# Nanobody variants against a YokE-like PH domain-containing protein

The target was a YokE-like PH domain-containing protein from Bacillaceae.

Target sequence: MLYRHSYYCVTRSIHNGQQLYQEEECYLILSEDKITTDRNVFDLKHVFDMSYKDTVGLYGFLYLHTNKGVFSYNVKHAPDELIQIFHSLK

Starting nanobody (VHH): QVQLVESGGGLVQAGGSLRLSCAASGSTSGIIWMGWYRQAPGKQRELVAAITNSGNLAYGDFVKGRFTISRGNAKNTVYLQMNSLSVEDTAVYYCAAFDMALGPEEAEYWGQGTQVTVSS

Predicted starting complex, target first:
């Protein structure tokens, strides 16, 4: 494990006619040859870019650009060091 | 806000070549990469090639040096030169772009797709 960054899985449900939002802390783990999340394992060679969009809301978006498409992750903190380490391995 | 138009698909014999083109129009300043995915019936889409704004290139494992992505003079156009085609390359090829100016549900743009059919 070279670096770990928290992301948040957010679910929406309806209770008594009202929307409820639930948040679970998850981890994106960068190693020398893989990126591991709670739902995916990416071979690092199949991730051709990593980028971040800051927002005015609670979450910014971390993007993995992969051979299977783009995967987005809700983050509360800018993943600057994660992205720097990612690019050092490419 | 971004429209992608592909061209250059068609029918070709195995061992042959095709060149695909994709032009982006509209508000293109937020695009951070352009490229190509393909999808055959009953299969998941897969990356063919991508070129980032920084000039980094990515190719799918199946390409094995047969295809080359390049950027046109206008920078809003990408080309895919496909050589040594085989029947396994038969698919719909989609131009794709990612626009960082938009939220995640709106950031990926896809063209209409162009059919590539390789006959034996």
């Amino acid at each position: 494990m070279l670096y770990r960054h928290s992301y948040y899985c957010v679910t929406r449900s309806i209770h008594n006619g009202q929307q409820l939002y639930q948040e679970e802390e998850c981890y994106l783990i960068l190693s020398e040859d893989k990126i591991t999340t709670d739902r995916n394992v990416f071979d690092l060679k199949h991730v051709f870019d990593m980028s971040y969009k800051d927002t005015v809301g609670l979450y910014g978006f971390l993007y993995l650009h992969t051979n299977k498409g783009v995967f987005s992750y809700n983050v509360k903190h800018a993943p600057d060091e994660l992205i720097q380490i990612f690019h050092s391995l490419k | 806000q971004v429209q992608l138009v592909e061209s250059g698909g068609g029918l070709v014999q195995a061992g042959g070549s095709l060149r695909l083109s994709c032009a982006a129009s509209g508000s293109t300043s937020g695009i951070i990469w352009m490229g190509w995915y393909r999808q055959a019936p009953g299969k998941q889409r897969e990356l063919v090639a991508a070129i980032t704004n920084s000039g980094n290139l990515a190719y799918g494992d199946f390409v094995k040096g047969r295809f080359t992505i390049s950027r046109g003079n206008a920078k809003n156009t990408v080309y895919l030169q496909m050589n040594s085609l085989s029947v396994e390359d038969t698919a719909v090829y989609y131009c794709a772009a990612f626009d960082m100016a938009l939220g995640p549900e709106e950031a990926e743009y896809w063209g209409q797709g162009t059919q590539v059919t390789v006959s034996s």

All structures and changes in binding described here came from computation, and none was measured.

## CDR3 along the target's strands

The first mutant was L102F, in the nanobody's CDR3, where the leucine only grazed target K53 and Y63. The substitution was predicted to weaken binding, and the starting design remained the parent, the best design so far and the basis for the next mutant. No reliable model of the complex emerged. A rigid ring may have been harder to accommodate than leucine at this margin of the interface.

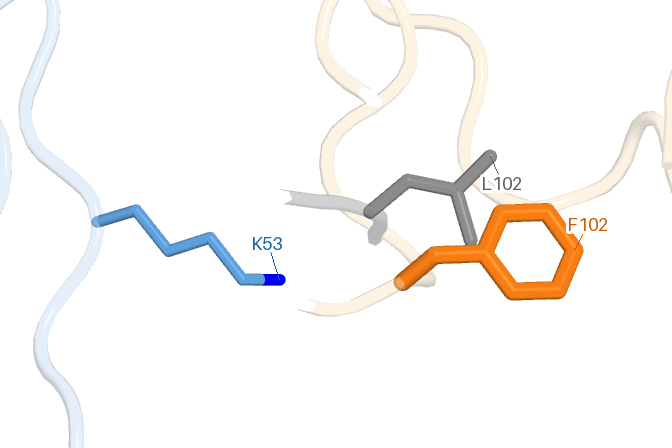
L102F beside target K53, with the old side chain in gray, the new one in orange and the target in blue. These views use one predicted model apiece and draw its polar contacts as dashes; the text follows the consensus of the predictions, so the two can differ.

F98Y added a hydroxyl to a CDR3 ring that lay against target Y63, H65 and V70. Predicted binding weakened, and the parent kept F98. The mutant could not be placed with confidence, but one plausible cost was burying a polar group among those side chains without a hydrogen-bond partner.

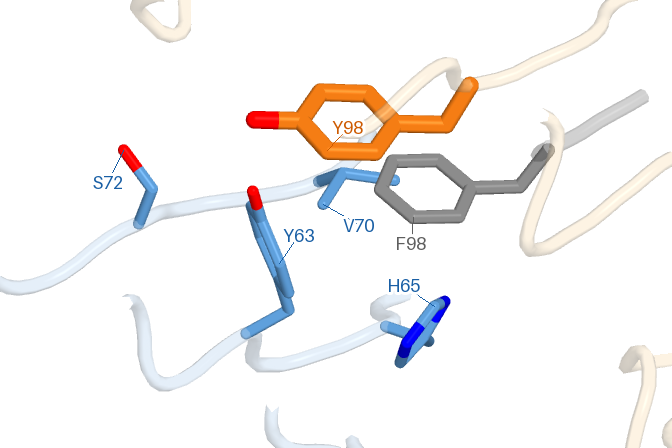
F98Y with target Y63, H65, V70 and S72.

M100L changed a CDR3 methionine that packed against target S51, Y52, K53 and Y63 and hydrogen-bonded to K53 through its backbone. This substitution was predicted to strengthen binding, and the mutant became the parent. The leucine kept the packing with S51 and Y63 and the backbone bond, while giving up the packing with Y52 and K53. The gain therefore did not seem to come from broader contact. Leucine has fewer rotatable bonds than methionine and may have lost less freedom in settling against Y63.

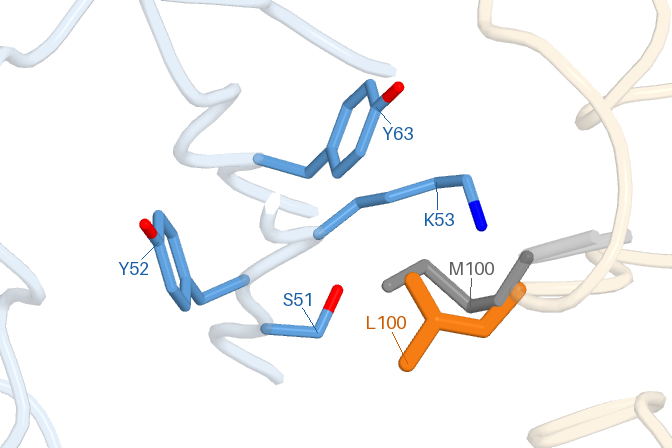
M100L among target S51, Y52, K53 and Y63.

## Around target F48 and H65

In CDR1, W33L replaced a tryptophan that rested on target F48 and H65 and also hydrogen-bonded to H65. Binding was predicted to weaken sharply, so the M100L parent stood. There was no trustworthy pose to inspect, but a leucine side chain offers neither the indole's broad face nor its NH donor, and either loss could have mattered.

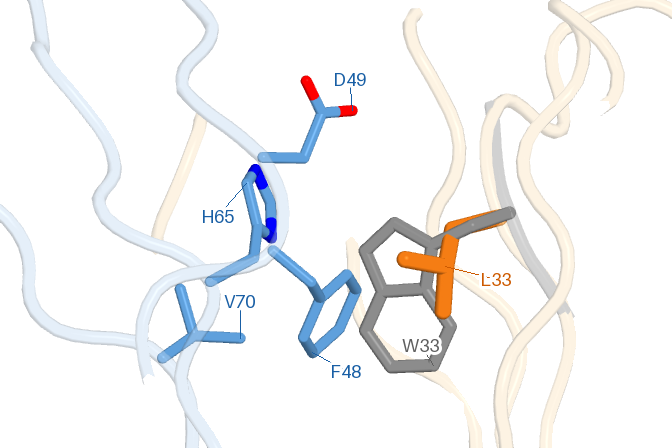
W33L laid onto the parent's pose, with target F48, D49, H65 and V70.

A50D put a carboxylate in CDR2, where the alanine's methyl group met target F48. The computed result was much weaker binding, and the mutant was dropped. Its binding mode was unresolved. Aspartate is costly to strip of water, and the phenyl ring of F48 would probably have offered little in return.

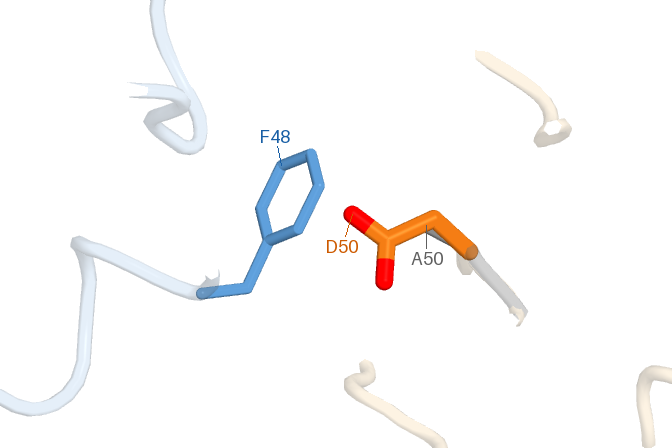
A50D superimposed on the parent's pose, next to target F48.

F98L exchanged the CDR3 ring lying against target Y63, H65 and V70 for a branched aliphatic side chain. This was predicted to weaken binding greatly, and F98 stayed. With no dependable model, the reason was a matter of inference: hydrophobicity alone seemed insufficient where a flat ring could lie against tyrosine and histidine.

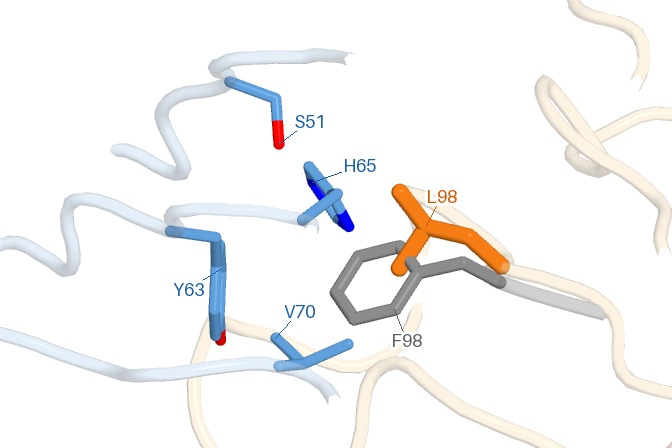
F98L laid onto the parent's pose, with target S51, Y63, H65 and V70.

F98A cut the same side chain back to a methyl group, removing the ring that reached target Y63, H65 and V70. Predicted binding fell far below the parent's, and the substitution was discarded. The complex was not confidently modelled, though alanine would be expected to leave a gap where the ring had been.

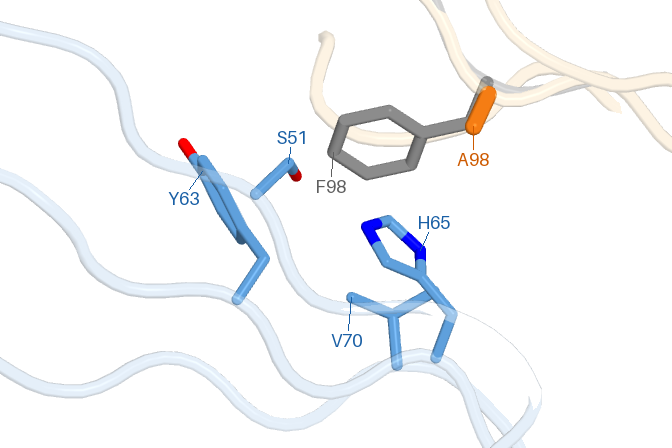
F98A overlaid on the parent's pose, near target S51, Y63, H65 and V70.

## The rim and the aromatic patch

L102W placed an indole at the CDR3 position whose leucine, in this parent, just brushed target K53. A large weakening of binding was predicted, and L102 was retained. No convincing pose resulted. Together with L102F, this suggested that bulky aromatics suited the loop poorly, although the leucine's faint contact did not explain so large a penalty.

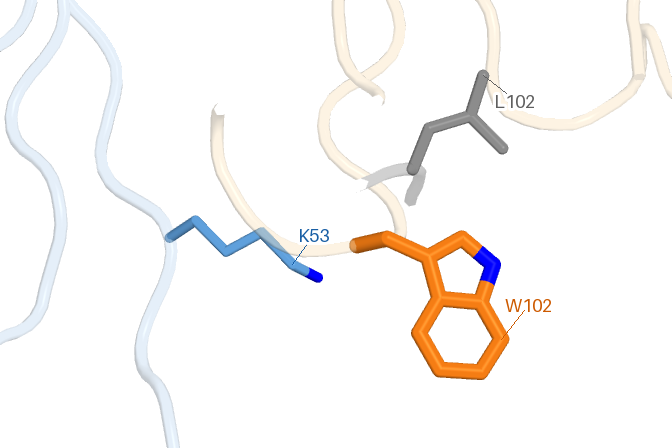
L102W laid onto the parent's pose, beside target K53.

A50W swapped the small CDR2 methyl that touched target F48 for the largest side chain. It was predicted to weaken binding severely and was not carried forward. The mutant's placement was uncertain. Nanobody W33, L47 and A58 already gathered around F48, so there was probably no room for another ring. With A50D, this pointed to a position that needed to be both small and nonpolar.

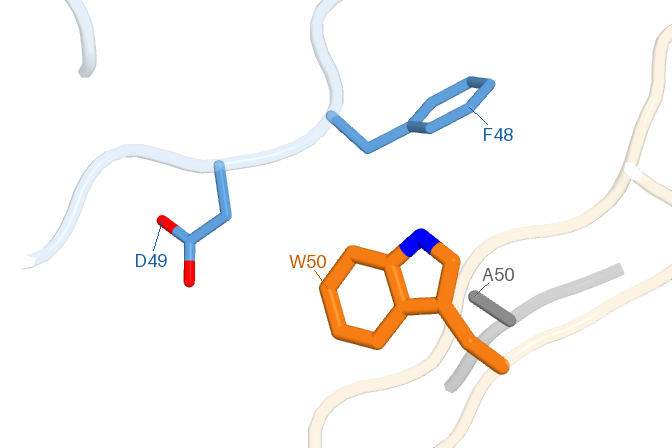
A50W with target F48 and D49.

Toward the end of CDR3, E108Y replaced a glutamate that leaned on target V70. Modelled binding became much weaker, leaving the parent unchanged. No new contacts could be assigned reliably. The glutamate presumably met the valine through its methylene groups, and a long, rigid phenol may not have fitted the same space.

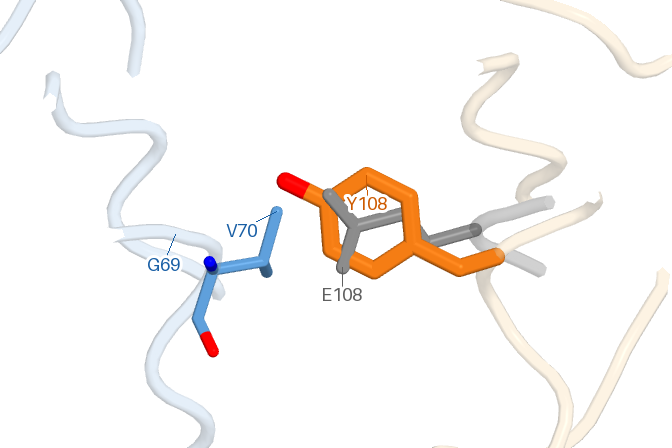
E108Y with target G69 and V70.

I32L moved the branch point of a CDR1 side chain in glancing contact with target D49, S51 and H65. The prediction was weaker binding, so I32 stayed. The leucine skimmed the same residues, but elsewhere nanobody L100 lost its packing against target S51. Residue 32 may have helped to position CDR3, although that lost contact need not have caused the decline.

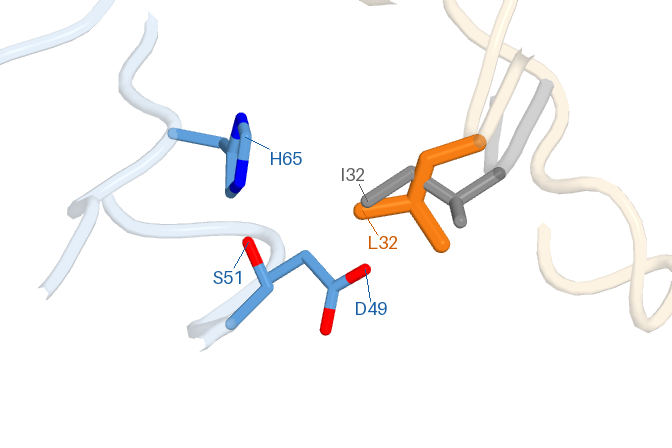
I32L near target D49, S51 and H65.

W33R substituted arginine for the CDR1 indole that covered target F48 and H65 and hydrogen-bonded to the histidine. Binding was predicted to weaken markedly, and the tryptophan was kept. The modelling gave no settled arrangement. Arginine can stack on rings and donate hydrogen bonds, but it is flexible and charged. Read alongside W33L, the result suggested a need for a broad, neutral ring with a well-placed donor.

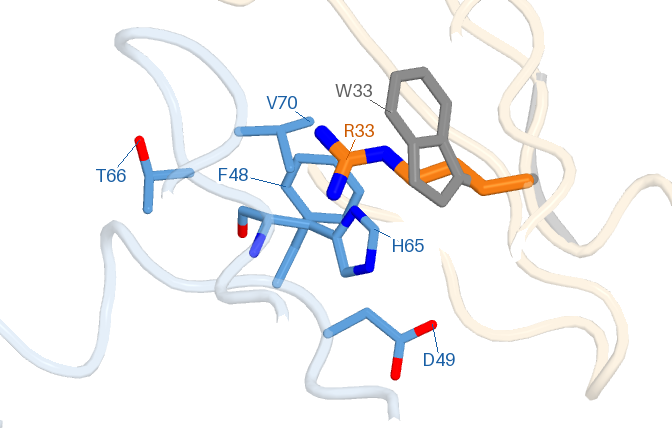
W33R superimposed on the parent's pose, with target F48, D49, H65, T66 and V70.

## The CDR3 loop and target V70

F98W enlarged the nanobody ring that sat against target Y63, H65 and V70. This mutant was predicted to bind far more weakly than the parent and was set aside. It lacked a credible pose, but the indole was probably too large for the site. Since tyrosine, leucine and alanine had also lost ground, the position appeared to select for phenylalanine's particular size, flatness and nonpolar edge.

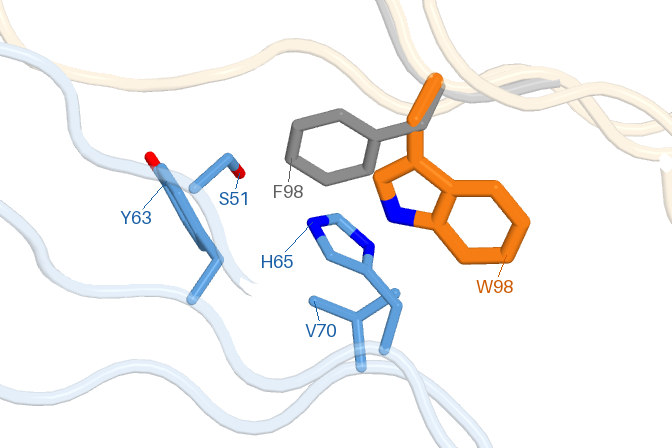
F98W laid onto the parent's pose, with target S51, Y63, H65 and V70.

E108A removed both the charge and most of the length of the side chain touching target V70. Computed binding weakened steeply, and the parent stood. The bound geometry remained uncertain. Removing the charge was evidently not enough to help, perhaps because a methyl group could not reach the valine.

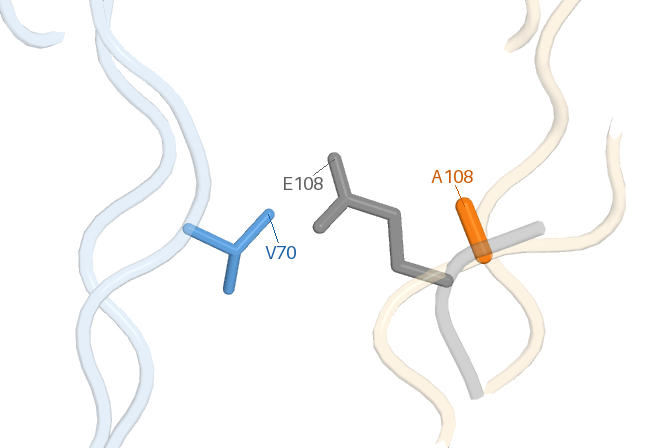
E108A beside target V70.

E108N put a shorter, neutral amide in place of the glutamate resting on target V70. It too was predicted to weaken binding greatly and was not kept. Again there was no reliable complex to examine. Asparagine carries its polar group close to the backbone and would likely have presented little hydrocarbon to the valine.

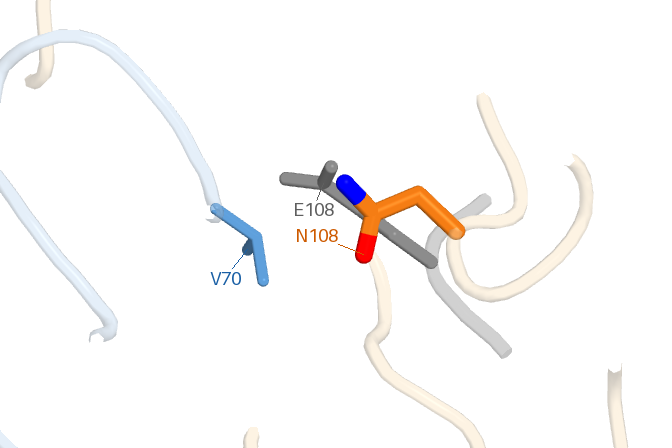
E108N beside target V70.

G103S gave a side chain to a CDR3 glycine that had no persistent contact with the target. Binding was predicted to strengthen, and this mutant, carrying M100L/G103S, became the parent. The serine made no lasting target contact either, so the contacts did not explain the gain. One possibility was that serine, with less backbone freedom than glycine, steadied the loop next to nanobody P104, which packed against target F61 and Y63.

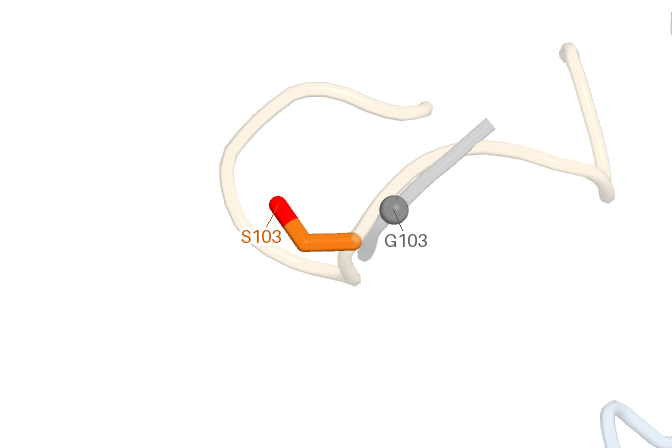
G103S, with no target residue near enough to be drawn.

On that parent, E108L replaced the glutamate lying against target V70 with a branched hydrocarbon. The substitution was predicted to strengthen binding and was kept. The leucine packed against the same valine, so the likely gain lay in a better chemical match, with an aliphatic surface meeting V70 and no carboxylate to desolvate. That reading fitted the other variants if alanine was too short, asparagine too short and polar, and tyrosine too bulky. Those had been made before G103S, however, so the serine's influence on this preference was untested.

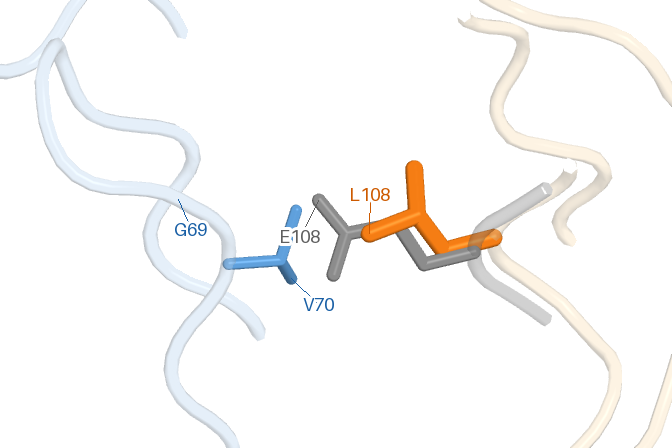
E108L with target G69 and V70.

## The whole interface

The best design overall was M100L/G103S/E108L. It was predicted to bind far more strongly than the start, and its interface was modelled with moderate confidence.

Final nanobody: QVQLVESGGGLVQAGGSLRLSCAASGSTSGIIWMGWYRQAPGKQRELVAAITNSGNLAYGDFVKGRFTISRGNAKNTVYLQMNSLSVEDTAVYYCAAFDLALSPEEALYWGQGTQVTVSS

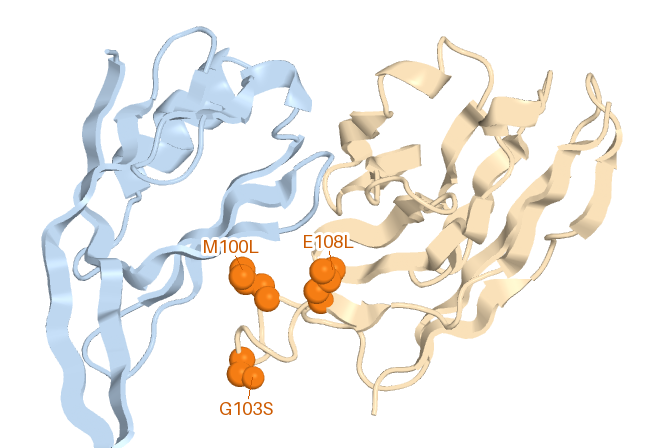
The whole final complex, with the target in pale blue, the nanobody in pale orange and the side chains that differ from the start as orange spheres.

The predictions favored a binder that covered the exposed aromatic and aliphatic side chains of the target's strands with closely sized partners. On the nanobody, that meant tryptophan at 33, packing against target F48 and H65 and hydrogen-bonding to H65, and phenylalanine at 98, against target Y63, H65 and V70. A small alanine was preferred at 50, facing target F48. Leucine was favored at 108, against target V70, and at 100, where in the final model it packed against target K53 and Y63 without its earlier S51 contact or backbone bond. At the fringe and away from the target, the preferred nanobody residues were I32, L102 and S103.

Other contacts appeared in both the starting and final models but were never varied, so their side-chain preferences remained open. In the framework, Y37 hydrogen-bonded to the backbone of target T66 and lay against G69, L47 packed against target F48 and N67 and shared a backbone hydrogen bond with N67, and D61 hydrogen-bonded to target H46. In the CDRs, A58 met target F48, the backbone of A101 bonded to target K53, and P104 rested on target F61 and Y63.

The predictions disfavored every tested replacement of nanobody W33 or F98, an acidic or bulky residue at 50, aromatic rings at 102, leucine at 32, and a tiny, short polar or aromatic side chain at 108. They favored leaving the aromatic core intact and surrounding it with aliphatic side chains that matched the space available.